Engineer: The target is a DUF1801 domain-containing protein from Hydrogenophaga sp. PAMC20947, and the binder is a nanobody. Residues are numbered sequentially along each chain.

Target sequence: MTPFQSQAVAAKFASYPPEAREALLALREIAWETARSMPEVGGIEETLKWGEPAYGTKSKVGSTVRMDWKTRAPGSYALYFNCQTDLVETFRTLFPNDFVFEGNRALVFRLGETIPADSVAFCMAAAFSYHLNKKKQRSSAPRRSGR

Starting nanobody, the first parent sequence: DVQLVESGGGLVQAGGSLRLSCAASGFTFSDYNMYWGRQAPGKGREWVSGIMYDGNIKAYASSVKGRFTISRDNAKNTLYLQMNNLKPEDTALYYCVKIDTVDDDDSGSSGIYIYWGQGTQVTVSS

Folding the sequences together gives this model.
Amino acid sequence: MTPFQSQAVAAKFASYPPEAREALLALREIAWETARSMPEVGGIEETLKWGEPAYGTKSKVGSTVRMDWKTRAPGSYALYFNCQTDLVETFRTLFPNDFVFEGNRALVFRLGETIPADSVAFCMAAAFSYHLNKKKQRSSAPRRSGR
Amino acid sequence: DVQLVESGGGLVQAGGSLRLSCAASGFTFSDYNMYWGRQAPGKGREWVSGIMYDGNIKAYASSVKGRFTISRDNAKNTLYLQMNNLKPEDTALYYCVKIDTVDDDDSGSSGIYIYWGQGTQVTVSS
């Protein structure tokens, strides 16, 4: 298990019920493993945003990924993505059977069910390289307006 | 013009292997994540595998994990799918897939475009 670098984040994980904590720690390890395989991203930082564990790229080339368990839905937990990106729309198209989606912001999981670790890693990788890829794709796409 | 041309399909007996190729043109291939999808007879399209733009991160549907390997050669603008230990349930039309974003400046356009190849047929006999 990757050591915590922030006491605040460690305390947040400790505050979850045991089953939810175990599930979120598994997602956390996928986030660290994914970032380690992406040298172009320049590493990620672990923080709290809105009281949720949050994983953002140090070099600002990605979009932040958050995770949490909510007392209002005690049987489930989620990964959250910035709803102003096309990330969740893209994931819904690619992985219609791998995830339960909530709006344009979340992938929802049920406690006790096996997660599709490869698909989760891919989603996190897409987020961590989001702005890098958008910039590359804009520079390679036609620029002519049809106005 | 974006073009995705699949090849390498065919008839193979269960337990056999095939290697699919997708020749890409009309865009900077190394800037895009790439995907394989398939459509079995009488079923909807399903995702098979995806690979990040630089080839470092790969993902597979659970039904093919451990048997299929996605790869890319960015110097040749080519996406590959190595399919081993094929099963009759792998019978499908296989598609190379590219997902693009709509221009997100102040034009008000949003969403994604999905480019599909014509597909290459894989038939696995029992």

Analyst: Every structure here is a prediction, and the binding outcomes are judged from how those modelled interfaces score, not from any measurement.

Engineer: The first variant carries Y35R in CDR1 and D100E in CDR3. How does it compare with the parent sequence?

Analyst: It ranks far worse, so the parent sequence stays. In the parent, Tyr35 rests against the target's Leu94 and Phe122, while Asp100 has no steady partner. The variant gives no trustworthy placement on the target, so there are no new contacts to read. A likely reason is that arginine brings a positive charge to a spot lined by greasy side chains, though the pair doesn't isolate it.

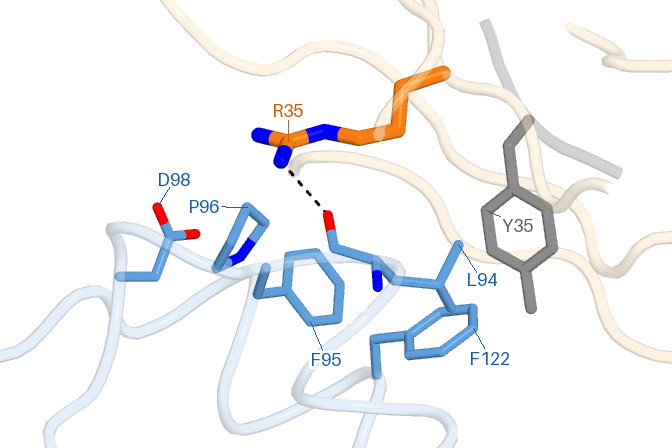
Close-up of Y35R, with the old side chain in gray, the new one in orange and the target's residues, including Leu94 and Phe122, in blue. Throughout, dashed lines are the polar contacts of just the one model drawn; the description keeps to bonds found in a majority of the models.

Engineer: Next come two CDR1 substitutions, Y32Q and Y35D. Tyr32 lies against the target's Gln137, and Tyr35 is the residue just discussed. What happens?

Analyst: This variant also scores far below the parent sequence, which is kept. Again the complex has no reliable predicted pose, so neither Gln32 nor Asp35 can be assigned contacts. Asp35 would put a charge, this time negative, beside Leu94 and Phe122, which plausibly suits them poorly. The loss of an aromatic ring at 32 may matter too; the two can't be separated.

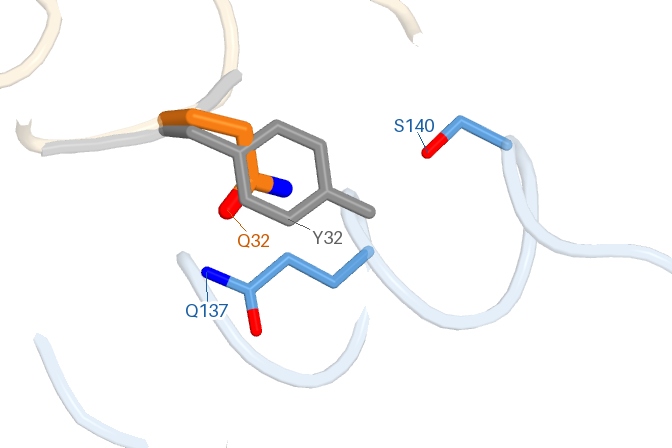
Close-up of Y32Q, laid onto the earlier design's pose, near the target's Gln137 and Ser140.

Engineer: Then D31A in CDR1 with D54N in CDR2. Asp31 sits against the target's Lys136, and Asp54 lies close to its Glu40. Does removing two acids help?

Analyst: The pair is expected to enhance affinity by a large margin, and it becomes the parent sequence. Ala31 still touches Lys136, and its backbone now hydrogen-bonds to Gln137. Asn54 hydrogen-bonds to Glu40, where Asp54 had faced a like charge. Easing that repulsion is a probable contributor, but the variant doesn't show how much each substitution adds. Elsewhere, Thr28 gains a hydrogen bond to Ser140.

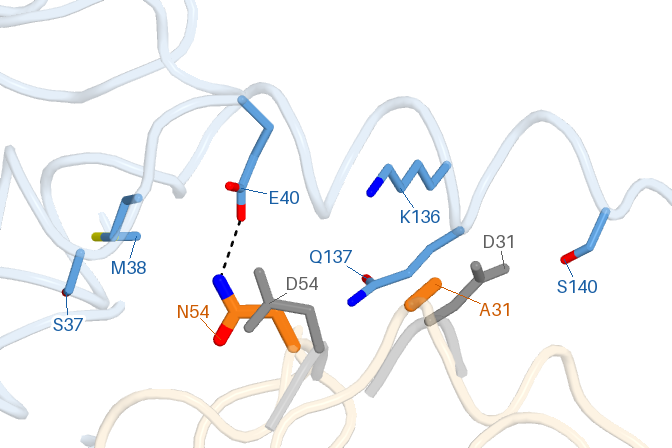
Close-up of D31A and D54N near the target's Glu40, Lys136 and Gln137.

Engineer: On that parent, A31S is joined by I57V in CDR2. Ile57 nestles among the target's Met38, Phe122 and Ala125. Is the smaller valine enough?

Analyst: The variant ranks worse, and the parent sequence is retained. Val57 keeps Phe122 and Ala125 but no longer reaches Met38. Ser31 keeps the backbone hydrogen bond to Gln137 but loses its contact with Lys136. Valine's smaller size may leave the greasy patch less well filled, although the serine could share the blame.

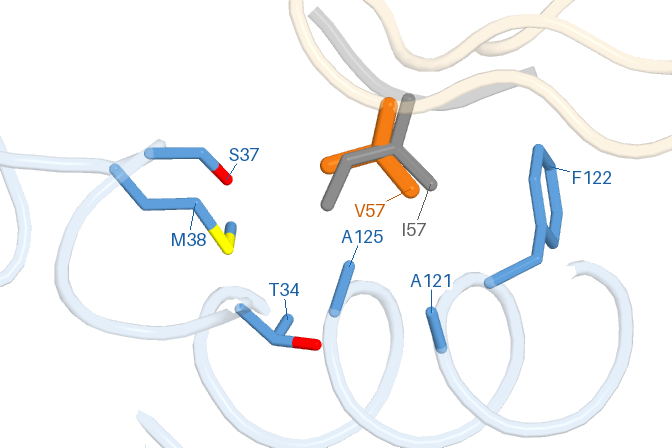
Close-up of I57V near the target's Met38, Phe122 and Ala125.

Engineer: Now Y53F in CDR2 and G111Y in CDR3. Tyr53 hydrogen-bonds to the target's Glu40 and also touches Ser129 and Asn133; Gly111 only grazes Glu89. Is that hydrogen bond worth keeping?

Analyst: The variant scores above its parent without it, and both substitutions are carried forward. Phe53 still lies against Glu40, Ser129 and Asn133, and adds Met38. Tyr111 finds no steady partner on the target. The less polar ring may simply suit Met38 better, which would fit the gain, but the pair leaves Tyr111's share open.

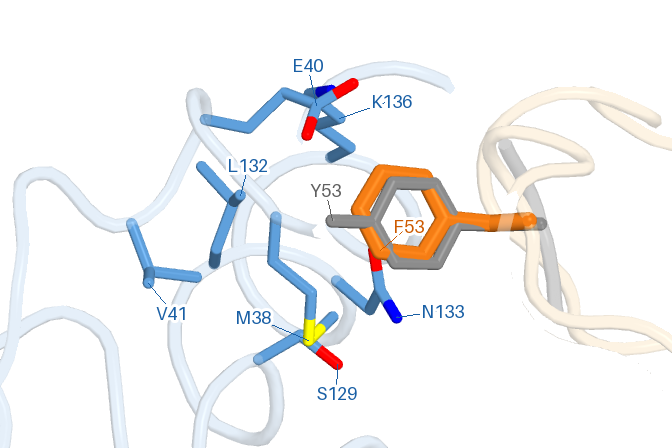
Close-up of Y53F near the target's Met38, Glu40, Ser129 and Asn133.

Engineer: What about M52F in CDR2 with T101D in CDR3? Met52 rests on the target's Phe122, Ala125 and Ala126, while Thr101 hydrogen-bonds to Asp86 and Lys134.

Analyst: It is expected to reduce affinity severely, and the parent sequence stands. Phe52 keeps all of Met52's contacts and even adds Met38. Asp101 still touches Asp86 and Lys134, but both hydrogen bonds are gone and it now faces Asp86 with a like charge. That repulsion is the more obvious suspect, though a bulkier residue 52 can't be cleared.

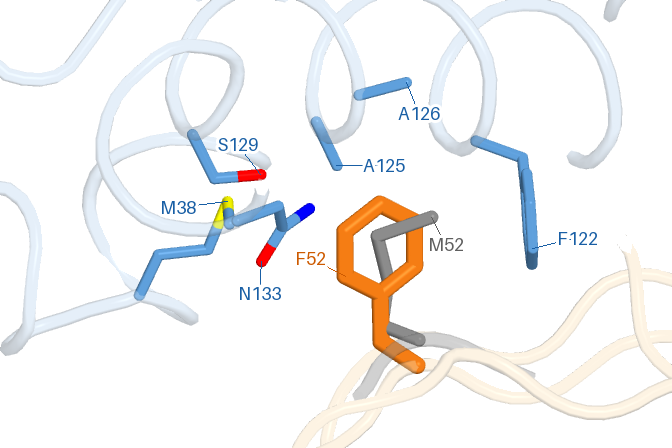
Close-up of M52F near the target's Met38, Phe122, Ala125 and Ala126.

Engineer: Two CDR2 substitutions follow: M52I, and F53Y, which puts back the starting design's tyrosine. Does the hydroxyl earn its place this time?

Analyst: No; the variant ranks far worse and is dropped. Tyr53 regains a hydrogen bond to Glu40 but gives up Met38 and Asn133, and Ile52 loses Ala126. The whole pose shifts as well, so the drop can't be pinned on one residue. Poorer filling of the greasy surface by both side chains is a reasonable guess.

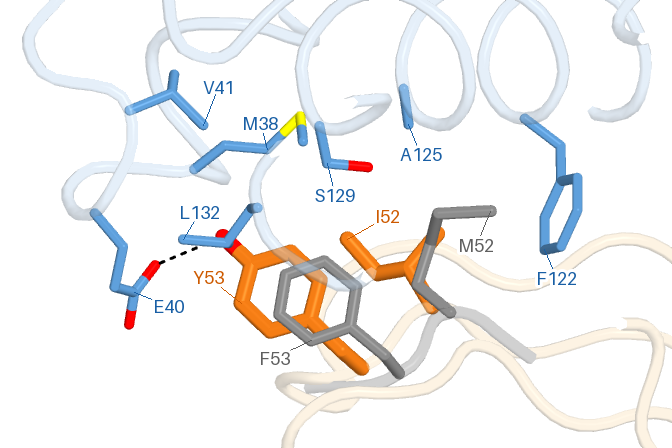
Close-up of M52I and F53Y near the target's Met38, Glu40, Phe122 and Ser129.

Engineer: In CDR3, S109A and I112L are tried together. Ser109 only brushes the target's Gln84, and Ile112 sits against Asp86 and Glu89. Do such mild changes register?

Analyst: Hardly: the variant ranks level with the parent sequence, which is kept. Ala109 has no steady contact, and Leu112 holds Glu89 but lets go of Asp86. Leucine and isoleucine are close in size and greasiness, which may be why little changes.

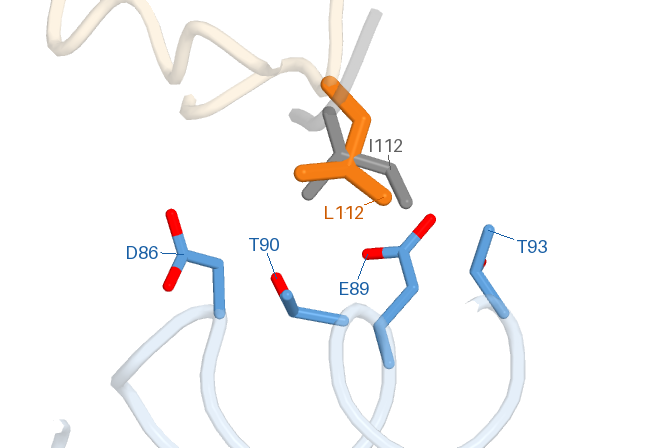
Close-up of I112L near the target's Asp86, Glu89 and Thr93.

Engineer: A31M and N33S both fall in CDR1. Ala31 touches the target's Lys136 and hydrogen-bonds through its backbone to Gln137; Asn33 makes slight contact with Phe122, Ala126 and Asn133. Does a longer side chain at 31 gain anything?

Analyst: The variant scores below the parent sequence, so it isn't adopted. Met31 moves to Asn133, with both its side chain and a backbone hydrogen bond, and abandons Lys136 and Gln137. Ser33 only grazes Phe122. Methionine's extra bulk may be what disturbs the fit, since the pose shifts. A new salt bridge from Asp100 to Lys135 evidently doesn't compensate.

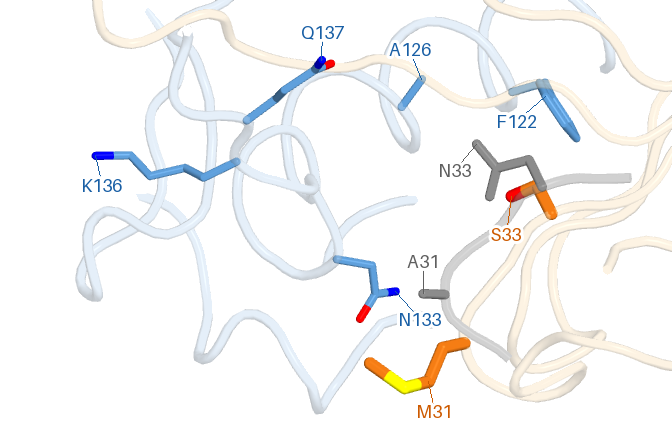
Close-up of A31M and N33S near the target's Phe122, Asn133, Lys136 and Gln137.

Engineer: Back to Tyr35, now as Y35L, with G50I in CDR2. Gly50 makes only slight contact with the target's Phe122. Can leucine stand in for the ring?

Analyst: With Ile50 alongside, the variant ranks about the same as the parent sequence, which remains in place. Leu35 merely skims Leu94 and loses Phe122, while Ile50 settles against Phe95 and Phe122. One greasy contact may be making up for another, so this doesn't show that leucine alone would be tolerated.

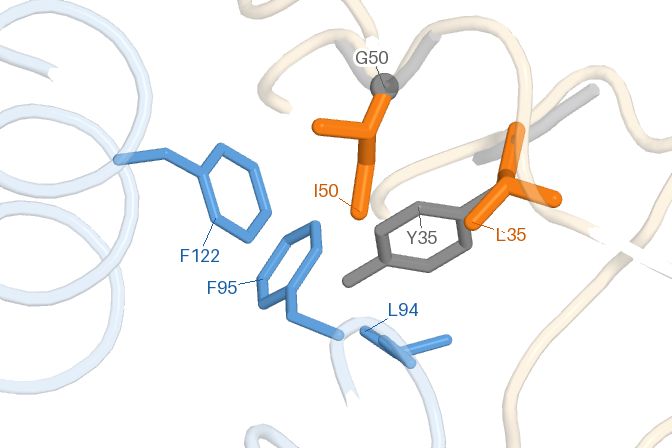
Close-up of Y35L and G50I near the target's Leu94, Phe95 and Phe122.

Engineer: F53Q now pairs with I112N in CDR3. Phe53 lies against the target's Met38, Glu40, Ser129 and Asn133. Would polar side chains do better there?

Analyst: They are expected to reduce affinity greatly, and the parent sequence holds. Gln53 loses Met38 and has only faint contact with the other three. Asn112, by contrast, stays against Asp86 and Glu89 and adds hydrogen bonds to Glu89 and Thr90. The contacts therefore point towards the loss of the aromatic ring at 53, without proving it.

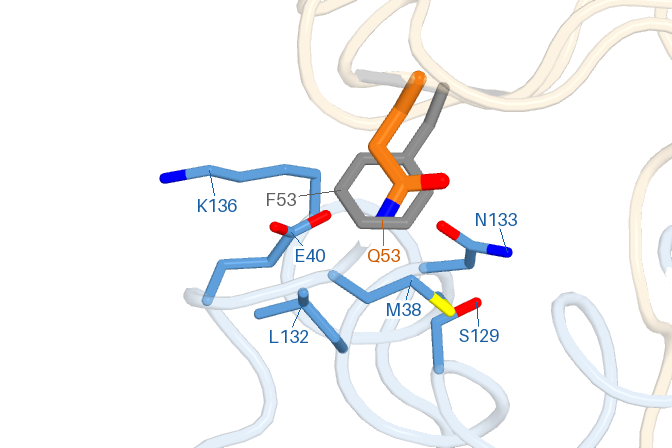
Close-up of F53Q near the target's Met38, Glu40, Ser129 and Asn133.

Engineer: Another Tyr35 substitution, Y35H, comes with I114N in CDR3. Ile114 just brushes the target's Thr93. Is histidine, still a ring, acceptable?

Analyst: The pair ranks worse, and the parent sequence carries on. His35 still rests on Leu94 and Phe122, and Asn114 still brushes Thr93, so the contacts at these two positions don't explain the drop. Both replacements are more polar than what they replace, which may count against them.

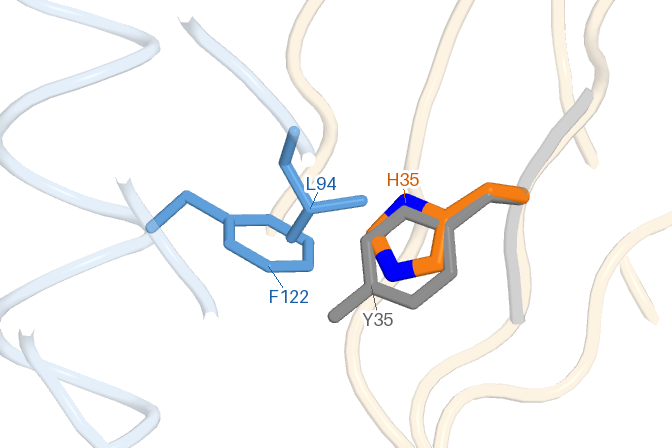
Close-up of Y35H near the target's Leu94 and Phe122.

Engineer: S109R and S110D change neighbouring CDR3 residues. Ser109 barely reaches the target's Gln84, and Ser110 has slight contact with Gln84, Asp86, Glu89 and Tyr130. Do charges help here?

Analyst: Yes, the variant ranks better and becomes the parent sequence. Arg109 lies along Gln84. Asp110 forms a salt bridge with Lys134, hydrogen-bonds to Tyr130, pairs backbone to backbone with Gln84 and touches Thr85. An acid opposite a lysine is a natural match and probably helps, though Arg109 arrives with it.

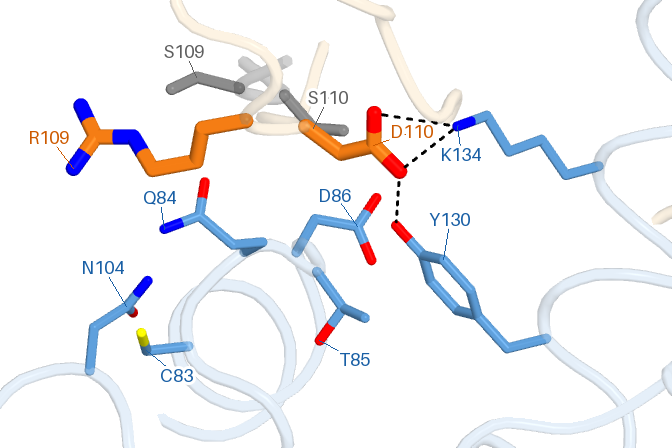
Close-up of S109R and S110D near the target's Gln84, Thr85, Tyr130 and Lys134.

Engineer: D110L tests that new acid, alongside N56E in CDR2. Asn56 hydrogen-bonds to the backbone of the target's Ser37. Can a greasy residue take over at 110?

Analyst: The variant is expected to reduce affinity, so Asp110 and Asn56 stay. Leu110 keeps only Thr85, losing the salt bridge to Lys134 and the hydrogen bonds to Tyr130 and Gln84. Glu56 just grazes Ser37. Leucine can't offer Lys134 an opposite charge, a plausible part of the loss, but Glu56 may contribute.

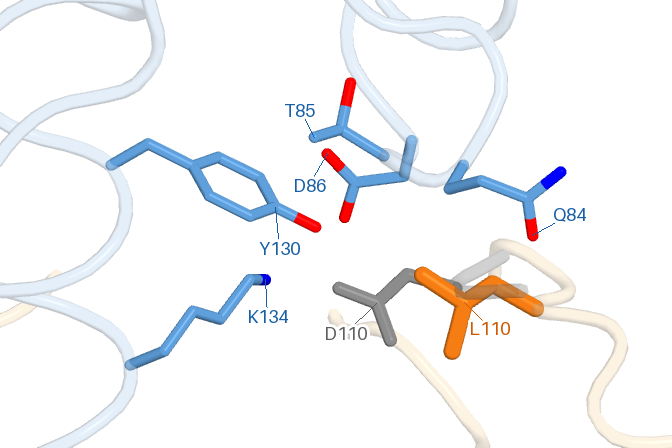
Close-up of D110L near the target's Gln84, Thr85, Tyr130 and Lys134.

Engineer: In CDR2, F53E and I57L are combined. Ile57 now touches the target's Thr34, Ser37, Met38, Ala121 and Phe122. Could Glu53 profit from nearby Lys136?

Analyst: It does form that salt bridge, yet the variant scores far below the parent sequence, which is unchanged. Glu53 gives up the contacts with Met38, Ser129 and Asn133 and sits near the like-charged Glu40. Leu57 keeps only light contact with Ala121, Phe122 and Ala125. Repulsion at Glu40 is a fair inference, but Leu57 could also be costly.

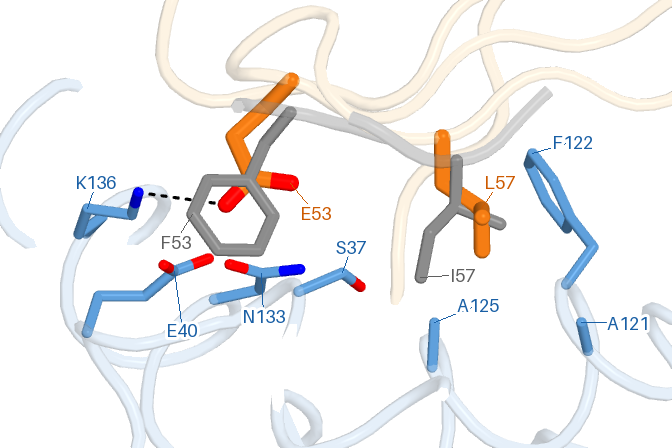
Close-up of F53E and I57L near the target's Glu40, Ala121, Phe122 and Lys136.

Engineer: D100S and R109K are both in CDR3. Asp100 makes slight contact with the target's Asp86, and Arg109 lies against Gln84. Does lysine serve as well as arginine?

Analyst: Together the two leave the ranking about where it was, and the parent sequence is kept. Lys109 still lies against Gln84, and Ser100 has no steady contact. Lysine keeps the positive charge and much of the length, which may be all this position asks.

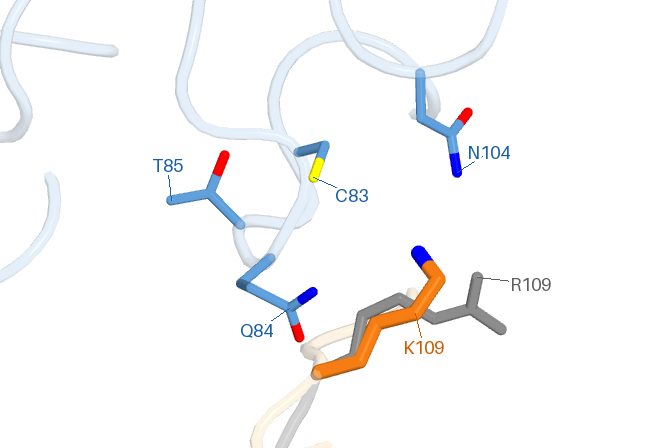
Close-up of R109K near the target's Gln84 and Thr85.

Engineer: Y32W in CDR1 is paired with D103L in CDR3. Asp103 forms salt bridges with the target's Lys134 and Arg138. Are those essential?

Analyst: Seemingly not in this pairing: the variant ranks level with the parent sequence, which it doesn't replace. Trp32 still rests on Gln137, while Leu103 loses both salt bridges and only skims Arg144. The contacts don't fully explain the even result; the larger ring at 32 may offset some of the loss.

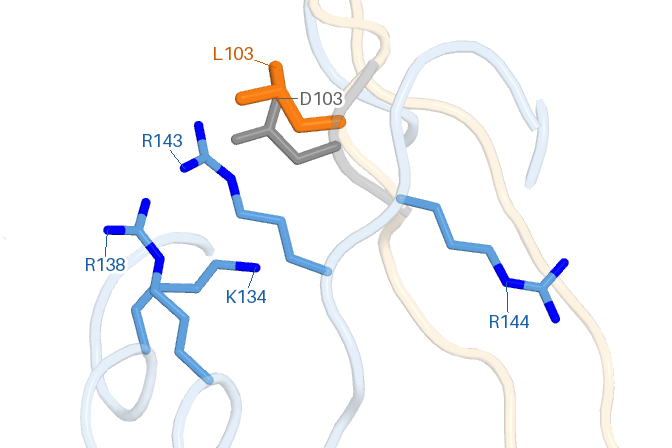
Close-up of D103L near the target's Lys134, Arg138 and Arg144.

Engineer: Which design comes out on top overall?

Analyst: The parent sequence that gained S109R and S110D. It also carries D31A, D54N, Y53F and G111Y, and ranks far better than the starting design.

Best-ranked design: DVQLVESGGGLVQAGGSLRLSCAASGFTFSAYNMYWGRQAPGKGREWVSGIMFNGNIKAYASSVKGRFTISRDNAKNTLYLQMNNLKPEDTALYYCVKIDTVDDDDSGRDYIYIYWGQGTQVTVSS

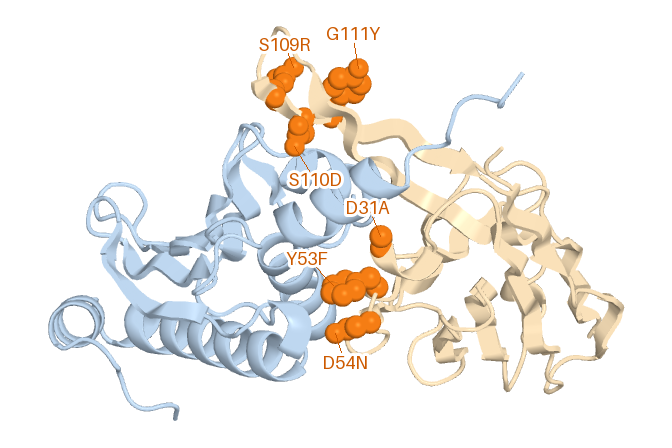
The whole final complex, with the target in pale blue, the binder in pale orange and the side chains that differ from the start as orange spheres.

Engineer: So what does this target want from a binder?

Analyst: The predictions favor a greasy centre with matched polar contacts around it. At 53, phenylalanine against Met38, Glu40, Ser129 and Asn133 is the best supported choice: every variant replacing it with tyrosine, glutamine or glutamate ranks far worse, though each carries a second substitution. Isoleucine at 57 and methionine at 52 also look worth keeping beside Phe122, again with that doubt. At 35, tyrosine suits Leu94 and Phe122; charged replacements come with the heaviest losses, and leucine holds level only alongside Ile50.

Around that centre, the side chain should answer the target's charge. Asparagine at 54 suits Glu40 better than an acid appears to, and aspartate at 110 suits Lys134. Threonine at 101 can hydrogen-bond to Asp86, where an acid risks repulsion. A small alanine at 31 is favored over serine or methionine in the pairs tried. Position 109 accepts arginine or lysine beside Gln84, and 112 accepts leucine as well as isoleucine, each judged within a pair.

What to avoid, then, is an acid facing Glu40 or Asp86, or a charge set against Leu94 and Phe122. Nor should a new hydrogen bond or salt bridge be trusted on its own: at 53, both appear in variants that rank far worse when the greasy contact with Met38 is lost.